Nanobody edits against a Bacillus DUF3892 domain-containing protein

Target sequence: MEVEYLVGVQKNAFGEIMNFQTSSGRIISYRKAVQEIEDGLLSGYDLIPSHQSLPRIHAINMDNGLMNELPPF

Starting nanobody, numbered sequentially along the chain: QVQLVESGGGLVQAGGSLRLSCTASGRTSGILFMAWFRQAPGKEREFLATVIITLDTTYYMDSVKGRFTISRDKGKNTVYLQMDSLKPEDTAVYYCTALQPGERLYLYWGQGTQVTVSS

Backbone model:
Amino acid sequence: MEVEYLVGVQKNAFGEIMNFQTSSGRIISYRKAVQEIEDGLLSGYDLIPSHQSLPRIHAINMDNGLMNELPPF
Amino acid sequence: QVQLVESGGGLVQAGGSLRLSCTASGRTSGILFMAWFRQAPGKEREFLATVIITLDTTYYMDSVKGRFTISRDKGKNTVYLQMDSLKPEDTAVYYCTALQPGERLYLYWGQGTQVTVSS
């Protein structure tokens, strides 16, 4: 299977990420992105445990792993 | 392994226009998007516009829609930011970025180009 990447974010009014756009153009929920990271369909991300129901998604890169630097759509 | 070089910044009067360029060089295959950000003195860096290369799709920050246009020269790994109807609050350093996968996700930044809009 071809590995995909997250290329865009949609945030709510509180700045929380609700949806992502993938490199193939799919729009997926935060929960779906977590599943796809666990399944190896999305590469270059860590899941950071939290007390909430979903882990935080952390991008691994040379500068930083901040998902907030993805362009909004 | 990607170098980004911005150009086209300068001093312009309010209501004027500038066109910024950003050229990617080096091992540029597989770049997923290129984008423009800016940072004004004392403020957080803010997103302006992006072109998602794999989708040939553009997105803009709401406050610049209609005034700024991102475009791309597909043959030259160059993106442009056309800035029209410039205002003093557009004064900032403008940065180009590119996201490229490799062993990891690599987010490259240019050195920035100063845009100063006088009233």

All structures and binding effects here are model predictions, and experiments might show something different.

Round 1. Problem: In the nanobody's CDR3, Leu99 grazes target Leu6 and Leu70, Pro101 rests on target Tyr5, and Leu105 meets target Tyr5, Gly44 and Tyr45. What does p.Leu99Arg/p.Pro101Gly/p.Leu105Phe do? Solution: The variant is predicted to bind worse, so the starting design remains the current lead. Its pose is uncertain. Charge near target leucines, a looser loop or added bulk could each contribute.

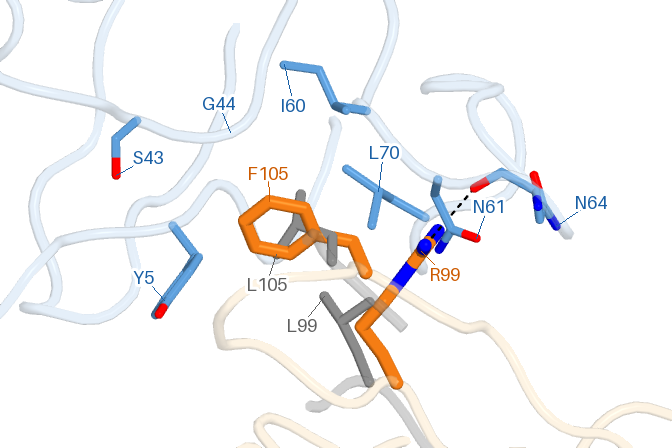
Edits p.Leu105Phe/p.Leu99Arg near target Tyr5, Gly44 and Leu70, with old side chains gray, new ones orange and target residues blue. Each close-up shows one of several predicted models, with close polar atoms joined by dashes; only those that persist from model to model count as bonds in the text.

Round 2. Problem: CDR3 residues Pro101, Tyr106 and Leu107 touch target Tyr5, Met62 and Glu69, respectively. How does p.Pro101Val/p.Tyr106Ser/p.Leu107Arg fare? Solution: It is predicted to bind far better and becomes the current lead. Val101 keeps the Tyr5 contact, Ser106 makes no lasting contact, and Arg107 lies against Met62 while hydrogen bonding to the Glu69 backbone. Nanobody Leu55 and Leu105 lose touch with target Gln21 and Gly44, respectively. Arginine's long stem and polar tip plausibly suit this site, but the edits share the credit.

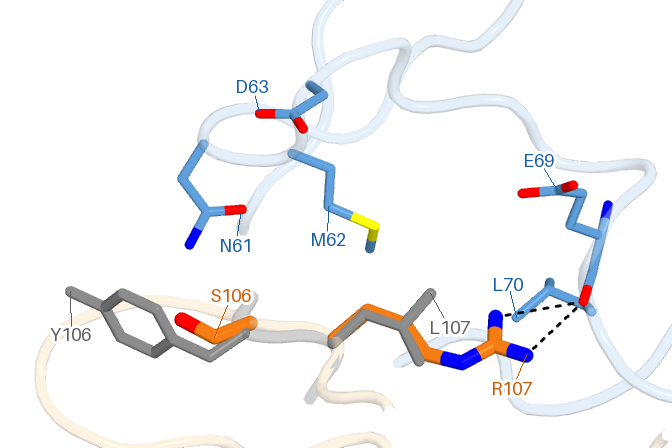
Edits p.Leu107Arg/p.Tyr106Ser beside target Met62 and Glu69.

Round 3. Problem: In CDR3, Leu105 leans on target Tyr45, and Arg107 engages target Met62 and Glu69. What follows from p.Leu105Pro/p.Arg107Tyr? Solution: Predicted binding is far worse, and the edits are dropped. No reliable pose emerges. Proline may distort the loop, and tyrosine may not reproduce arginine's hydrogen bond.

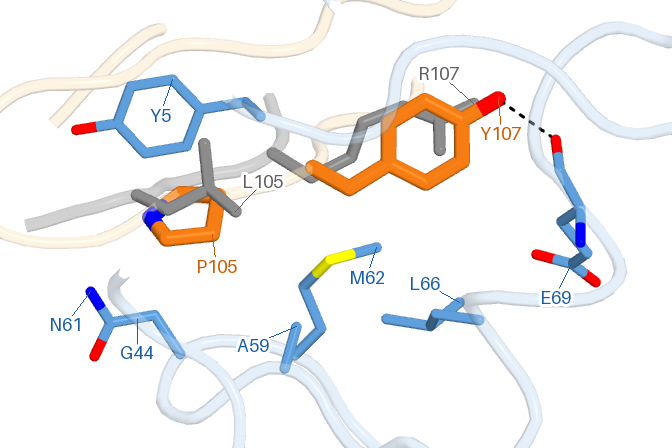
Edits p.Leu105Pro/p.Arg107Tyr near target Tyr5, Met62 and Glu69.

Round 4. Problem: What happens when p.Leu105Ile alone changes the CDR3 residue resting on target Tyr45? Solution: The variant is predicted to bind worse, so Leu105 stays. Ile105 touches target Tyr5, Gly44 and Tyr45, and nanobody Leu55 regains target Gln21. These contacts do not explain the loss; branching next to the backbone may strain the loop.

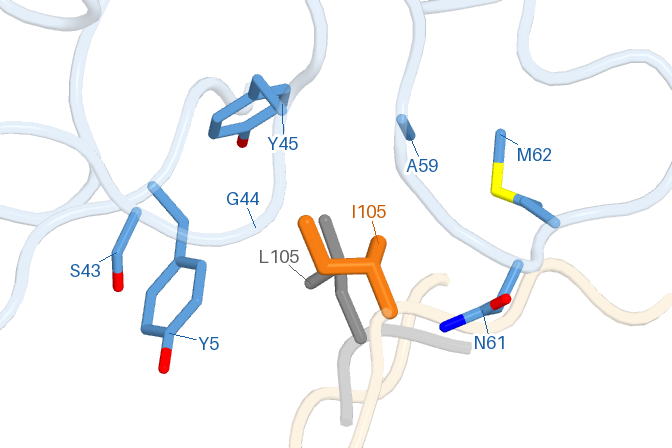
Edit p.Leu105Ile among target Tyr5, Gly44 and Tyr45.

Round 5. Problem: Thr50 in CDR2 sits against target Pro71. What is the effect of p.Thr50Glu? Solution: This edit is predicted to bind far worse and is discarded. The model cannot place the nanobody with confidence. Burying a longer, charged side chain against a nonpolar proline ring is probably costly.

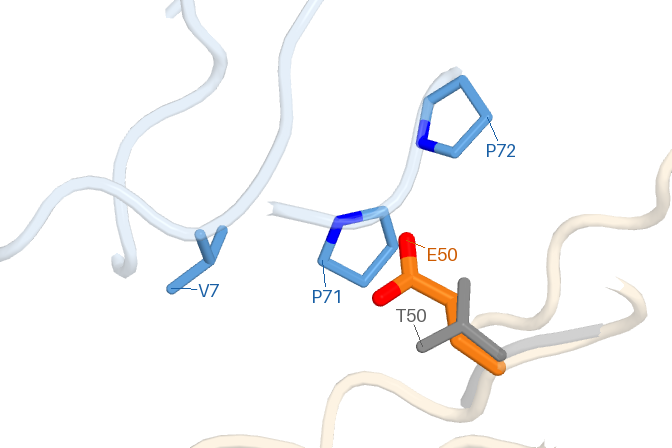
Edit p.Thr50Glu near target Val7, Pro71 and Pro72.

Round 6. Problem: Leu32 and Phe33 in CDR1 and Ile52 in CDR2 all meet target Val7. Leu32 also touches target Tyr5, and Phe33 target Leu70 and Pro71. How does p.Leu32Val/p.Phe33Ile/p.Ile52Leu compare? Solution: The current lead holds, as the variant is predicted to bind far worse. Its placement is unresolved. All three residues stay hydrophobic, which suggests that size and shape matter around Val7.

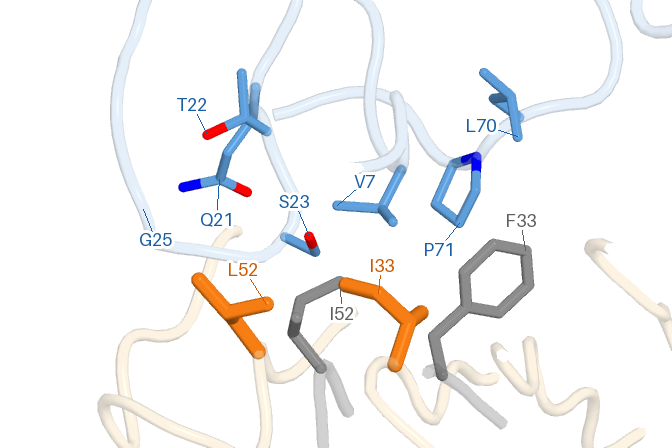
Edits p.Phe33Ile/p.Ile52Leu near target Val7, Leu70 and Pro71.

Round 7. Problem: In CDR3, Arg104 touches target Asn61, Ser106 has no steady partner, and Arg107 meets target Met62 and Glu69. What does p.Arg104Tyr/p.Ser106His/p.Arg107Phe bring? Solution: Predicted binding is about the same, and the current lead is retained. Tyr104 touches target Ile60 and Asn61, His106 stays unengaged, and Phe107 rests on target Leu66 and Glu69. Nanobody Leu55 also regains target Gln21. New packing may offset the lost hydrogen bond from Arg107.

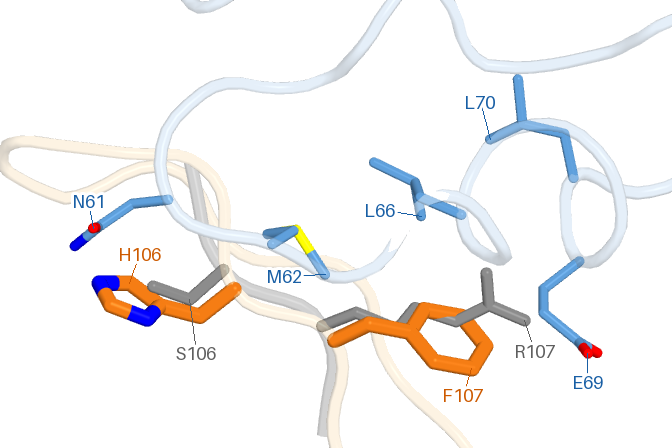
Edits p.Arg107Phe/p.Ser106His near target Met62, Leu66 and Glu69.

Round 8. Problem: CDR1 Leu32 covers target Tyr5 and Val7, CDR2 Tyr59 hydrogen bonds to target Gln21 and touches target Phe73, and CDR3 Leu105 meets target Tyr45. What comes of p.Leu32Phe/p.Tyr59Thr/p.Leu105Gln? Solution: The combination is predicted to bind far worse and is set aside. With no dependable pose, crowding at 32, shorter reach at 59 and polarity at 105 all remain possible causes.

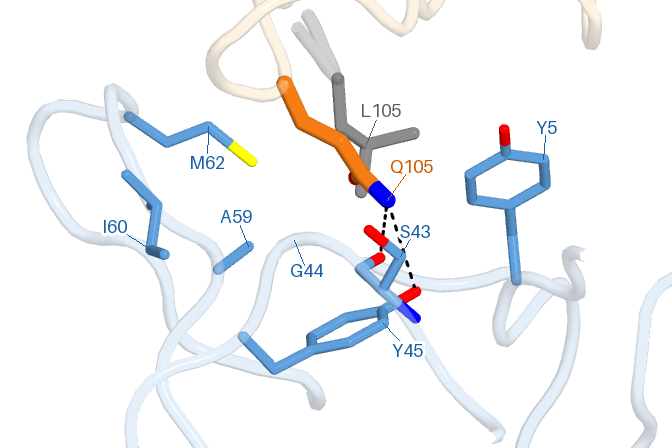
Edit p.Leu105Gln near target Tyr5, Gly44 and Tyr45.

Round 9. Problem: CDR2 Thr54 hydrogen bonds to the backbone of target Ser23. In CDR3, Leu99 brushes target Leu6, Met62 and Leu70, and Arg107 engages target Met62 and Glu69. How does p.Thr54Tyr/p.Leu99Ile/p.Arg107Glu perform? Solution: It is predicted to bind far worse, leaving the current lead in place. The binding arrangement is uncertain. Glu107 may repel target Glu69, and Tyr54 may be too large to keep threonine's hydrogen bond.

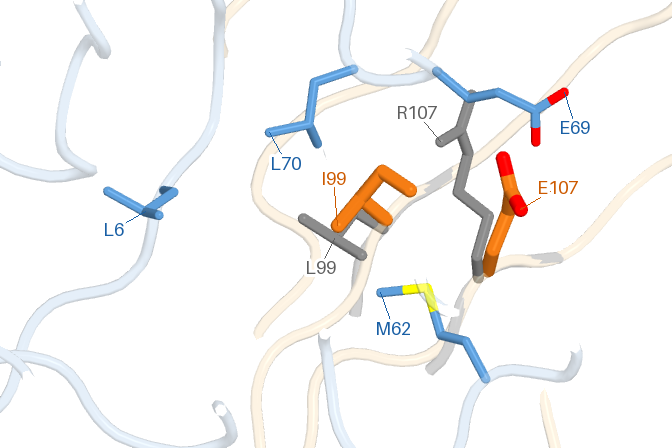
Edits p.Arg107Glu/p.Leu99Ile near target Leu6, Met62, Glu69 and Leu70, with the variant laid onto the earlier design's pose.

Round 10. Problem: Phe33 in CDR1 spans target Val7, Leu70 and Pro71. What does p.Phe33Val do by itself? Solution: The result is predicted to bind far worse, so Phe33 is kept. No trustworthy complex is obtained. Valine probably cannot fill the space where the broad ring bridges a target strand and loop.

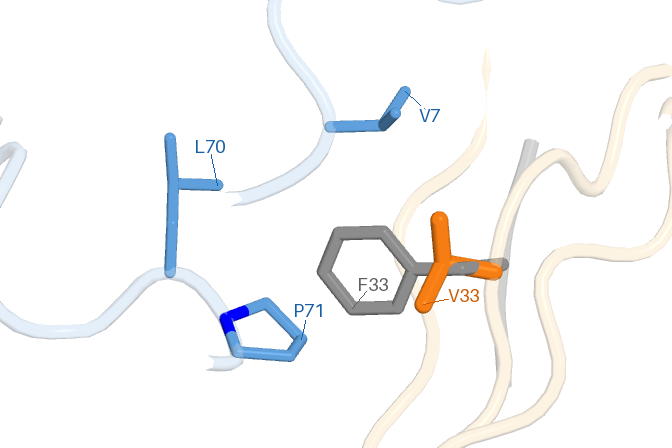
Edit p.Phe33Val beside target Val7, Leu70 and Pro71.

Round 11. Problem: CDR2 Leu55 lies on target Ser24 and Gly25, CDR3 Arg104 touches target Asn61, and nearby Ser106 is unengaged. What is the outcome of p.Leu55Phe/p.Arg104Lys/p.Ser106Asn? Solution: Far worse binding is predicted, and none of the edits is carried forward. The pose is in doubt. Phenylalanine may be too bulky against the target backbone, though the other edits cannot be excluded.

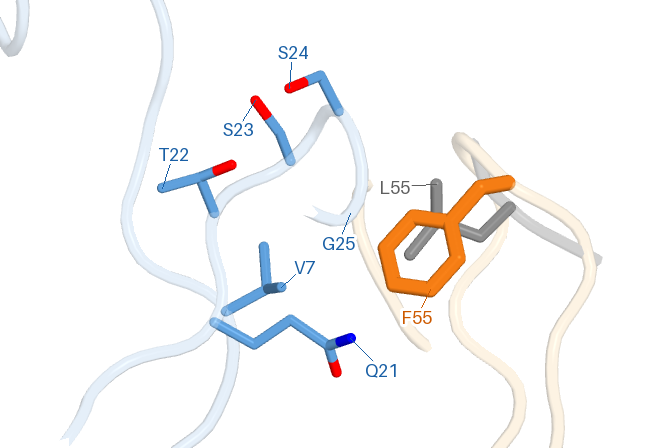
Edit p.Leu55Phe near target Gln21, Ser24 and Gly25.

Round 12. Problem: Arg104 in CDR3 rests against target Asn61. How does p.Arg104Gln change matters? Solution: The variant is predicted to bind better and takes over as the current lead. Gln104 keeps the contact and adds a hydrogen bond to Asn61. A shorter, uncharged side chain probably settles more easily here, and the bond may help.

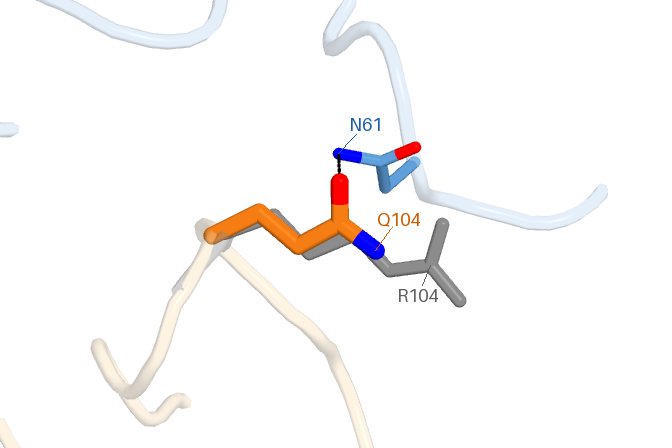
Edit p.Arg104Gln beside target Asn61.

Round 13. Problem: CDR1 Leu32 and Phe33 together cover target Tyr5, Val7, Leu70 and Pro71, while CDR3 Leu99 skims target Leu6, Met62 and Leu70. What does p.Leu32Ile/p.Phe33Leu/p.Leu99Glu yield? Solution: This set is predicted to bind far worse and is not adopted. The model settles on no clear pose. Losing the Phe33 ring could explain it, as round 10 suggests, but so could a charge among nonpolar neighbors.

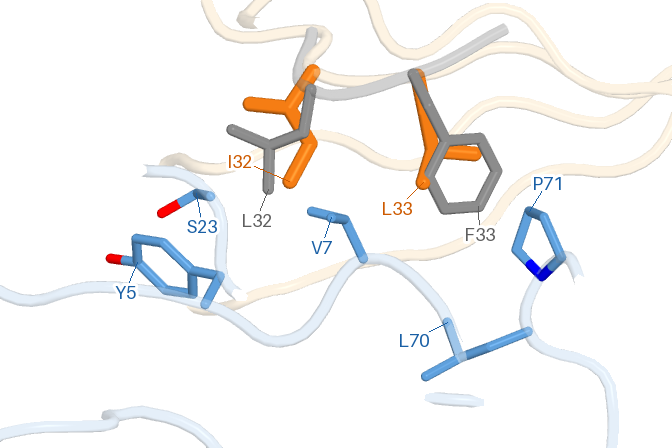
Edits p.Phe33Leu/p.Leu32Ile near target Tyr5, Val7 and Pro71.

Round 14. Problem: In the current lead, CDR2 Leu55 contacts target Gln21, Ser24 and Gly25. How does p.Leu55Asn fare? Solution: Leu55 stays, because the variant is predicted to bind far worse. Asn55 only grazes Ser24 and Gly25, although nanobody Ile52 and Tyr59 gain packing against Gln21. Despite its polar residues, this stretch of the target seems to prefer a hydrophobic cover.

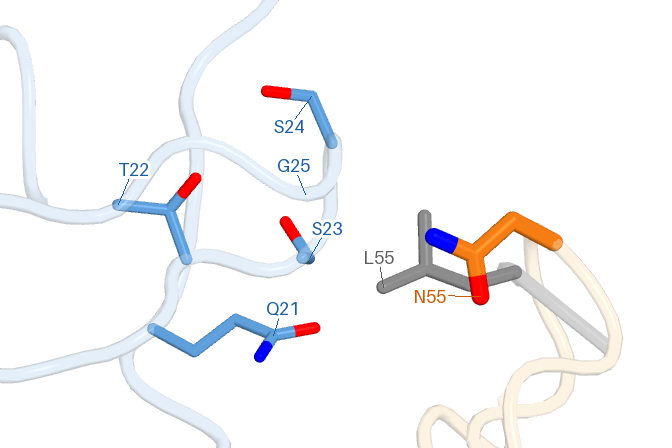
Edit p.Leu55Asn near target Gln21, Ser24 and Gly25.

Round 15. Problem: CDR2 Thr54 bonds to the backbone of target Ser23, and CDR3 Leu105 now touches target Tyr5, Tyr45 and Met62. What results from p.Thr54Trp/p.Leu105Ile? Solution: The pair is predicted to bind far worse and is dropped. Its position on the target is uncertain. Ile105 alone was a milder setback in an earlier lead, so bulky Trp54 probably adds to the loss.

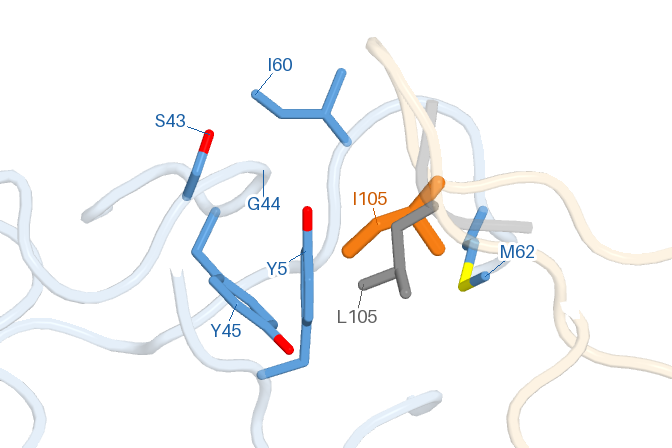
Edit p.Leu105Ile near target Tyr5, Tyr45 and Met62.

Round 16. Problem: CDR1 Ala35 lightly touches target Pro71. In CDR2, Thr54 bonds to target Ser23, and Tyr59 bonds to target Gln21 while resting on target Phe73. What does p.Ala35Leu/p.Thr54Tyr/p.Tyr59Asn do? Solution: Predicted binding is far worse, so the current lead stands. No convincing pose appears. Larger residues at 35 and 54 may crowd the interface, while Asn59 may fall short of its partners.

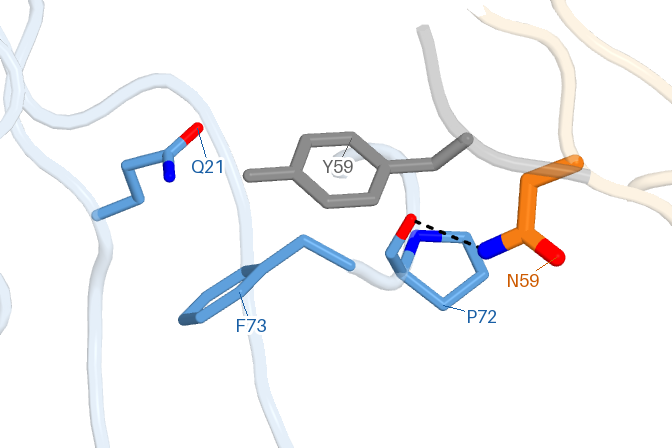
Edit p.Tyr59Asn near target Gln21, Pro72 and Phe73.

Round 17. Problem: CDR1 Leu32 lies against target Tyr5 and Val7, and CDR2 Tyr59 links target Gln21 and Phe73. How does p.Leu32Tyr/p.Tyr59Gly compare? Solution: It is predicted to bind far worse and is discarded. The complex cannot be modelled reliably. Glycine has no side chain to replace the ring and hydroxyl, and Tyr32 may overfill its site.

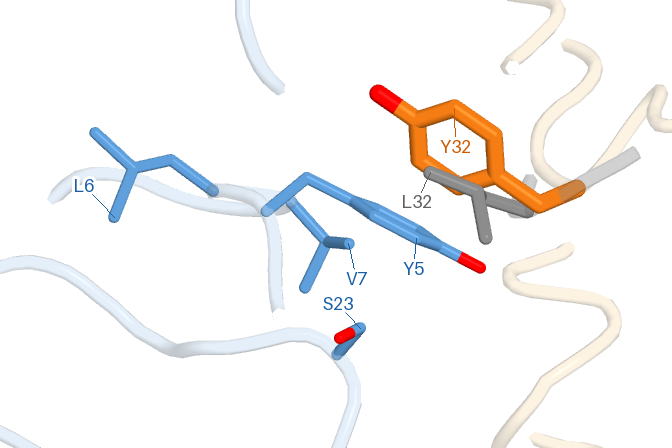
Edit p.Leu32Tyr near target Tyr5 and Val7.

Round 18. Problem: Tyr59 in CDR2 hydrogen bonds to target Gln21 and leans on target Phe73. What happens with p.Tyr59Phe? Solution: The variant is predicted to bind worse, and tyrosine is retained. Phe59 touches target Pro72 and Phe73 but has no bond to Gln21. Since only the hydroxyl is removed, that bond probably contributes.

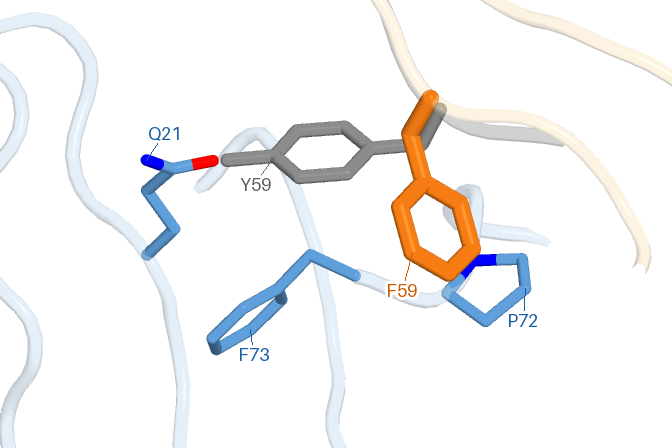
Edit p.Tyr59Phe beside target Gln21, Pro72 and Phe73.

Round 19. Problem: CDR2 Leu55 touches target Gln21, Ser24 and Gly25, and CDR3 Gln104 hydrogen bonds to target Asn61. What is the effect of p.Leu55Ile/p.Gln104Leu? Solution: The pair is predicted to bind better and becomes the current lead. Ile55 covers Ser24 and Gly25, and Leu104 rests on Asn61 without the hydrogen bond. Nanobody Thr54 and Tyr59 gain packing against target Ser23 and Gln21, respectively. A snugger CDR2 may explain the gain, but neither edit is tested alone.

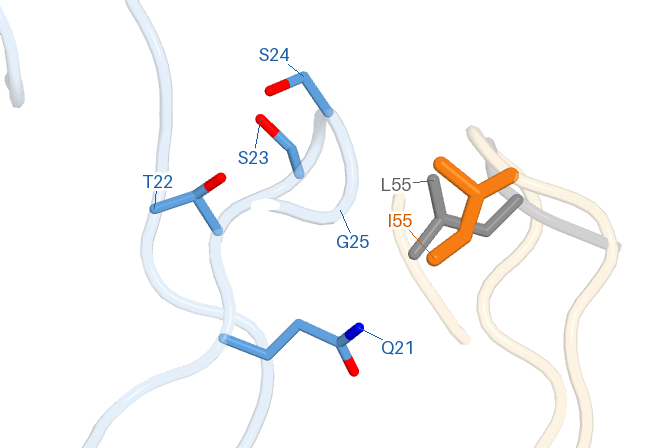
Edit p.Leu55Ile near target Gln21, Ser24 and Gly25.

The best design overall comes from round 19 and carries p.Leu55Ile/p.Pro101Val/p.Arg104Leu/p.Tyr106Ser/p.Leu107Arg. It is predicted to bind far better than the starting nanobody, with a confidently modelled interface.

Final sequence: QVQLVESGGGLVQAGGSLRLSCTASGRTSGILFMAWFRQAPGKEREFLATVIITIDTTYYMDSVKGRFTISRDKGKNTVYLQMDSLKPEDTAVYYCTALQVGELLSRYWGQGTQVTVSS

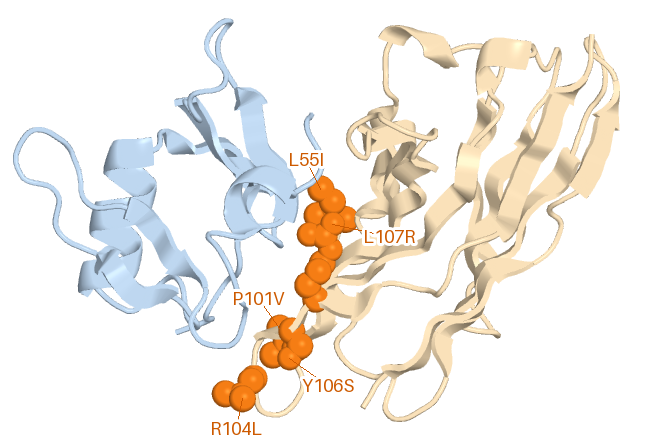
The whole final complex, with the target pale blue, the nanobody pale orange and side chains that differ from the start as orange spheres.

The predictions favor a closely fitted hydrophobic center over target Tyr5, Val7, Leu70 and Pro71. The nanobody supplies it with the ring of Phe33, aliphatic Leu32, Ile52 and Val101, and small, uncharged Thr50. Framework Phe47 rests on target Pro71 and Pro72, and framework Arg45 forms a salt bridge with target Glu69, though neither is varied.

In CDR2, they favor compact Thr54 bonding to the backbone of target Ser23, isoleucine or leucine at 55 over target Ser24 and Gly25, and Tyr59 reaching both target Gln21 and Phe73. In CDR3, they favor uncharged glutamine or leucine at 104 beside target Asn61, and leucine at 105 against target Tyr5, Tyr45 and Met62. Arg107 suits target Met62 and Glu69, although a combination containing Phe107 does about as well.

The clearest edits to avoid, on these predictions, are shrinking Phe33, placing glutamate at 50, placing asparagine at 55, removing the Tyr59 hydroxyl and swapping Leu105 for isoleucine. Aromatic residues at 32 or 54 and charges at 99 also look unfavorable, but they appear only alongside other edits.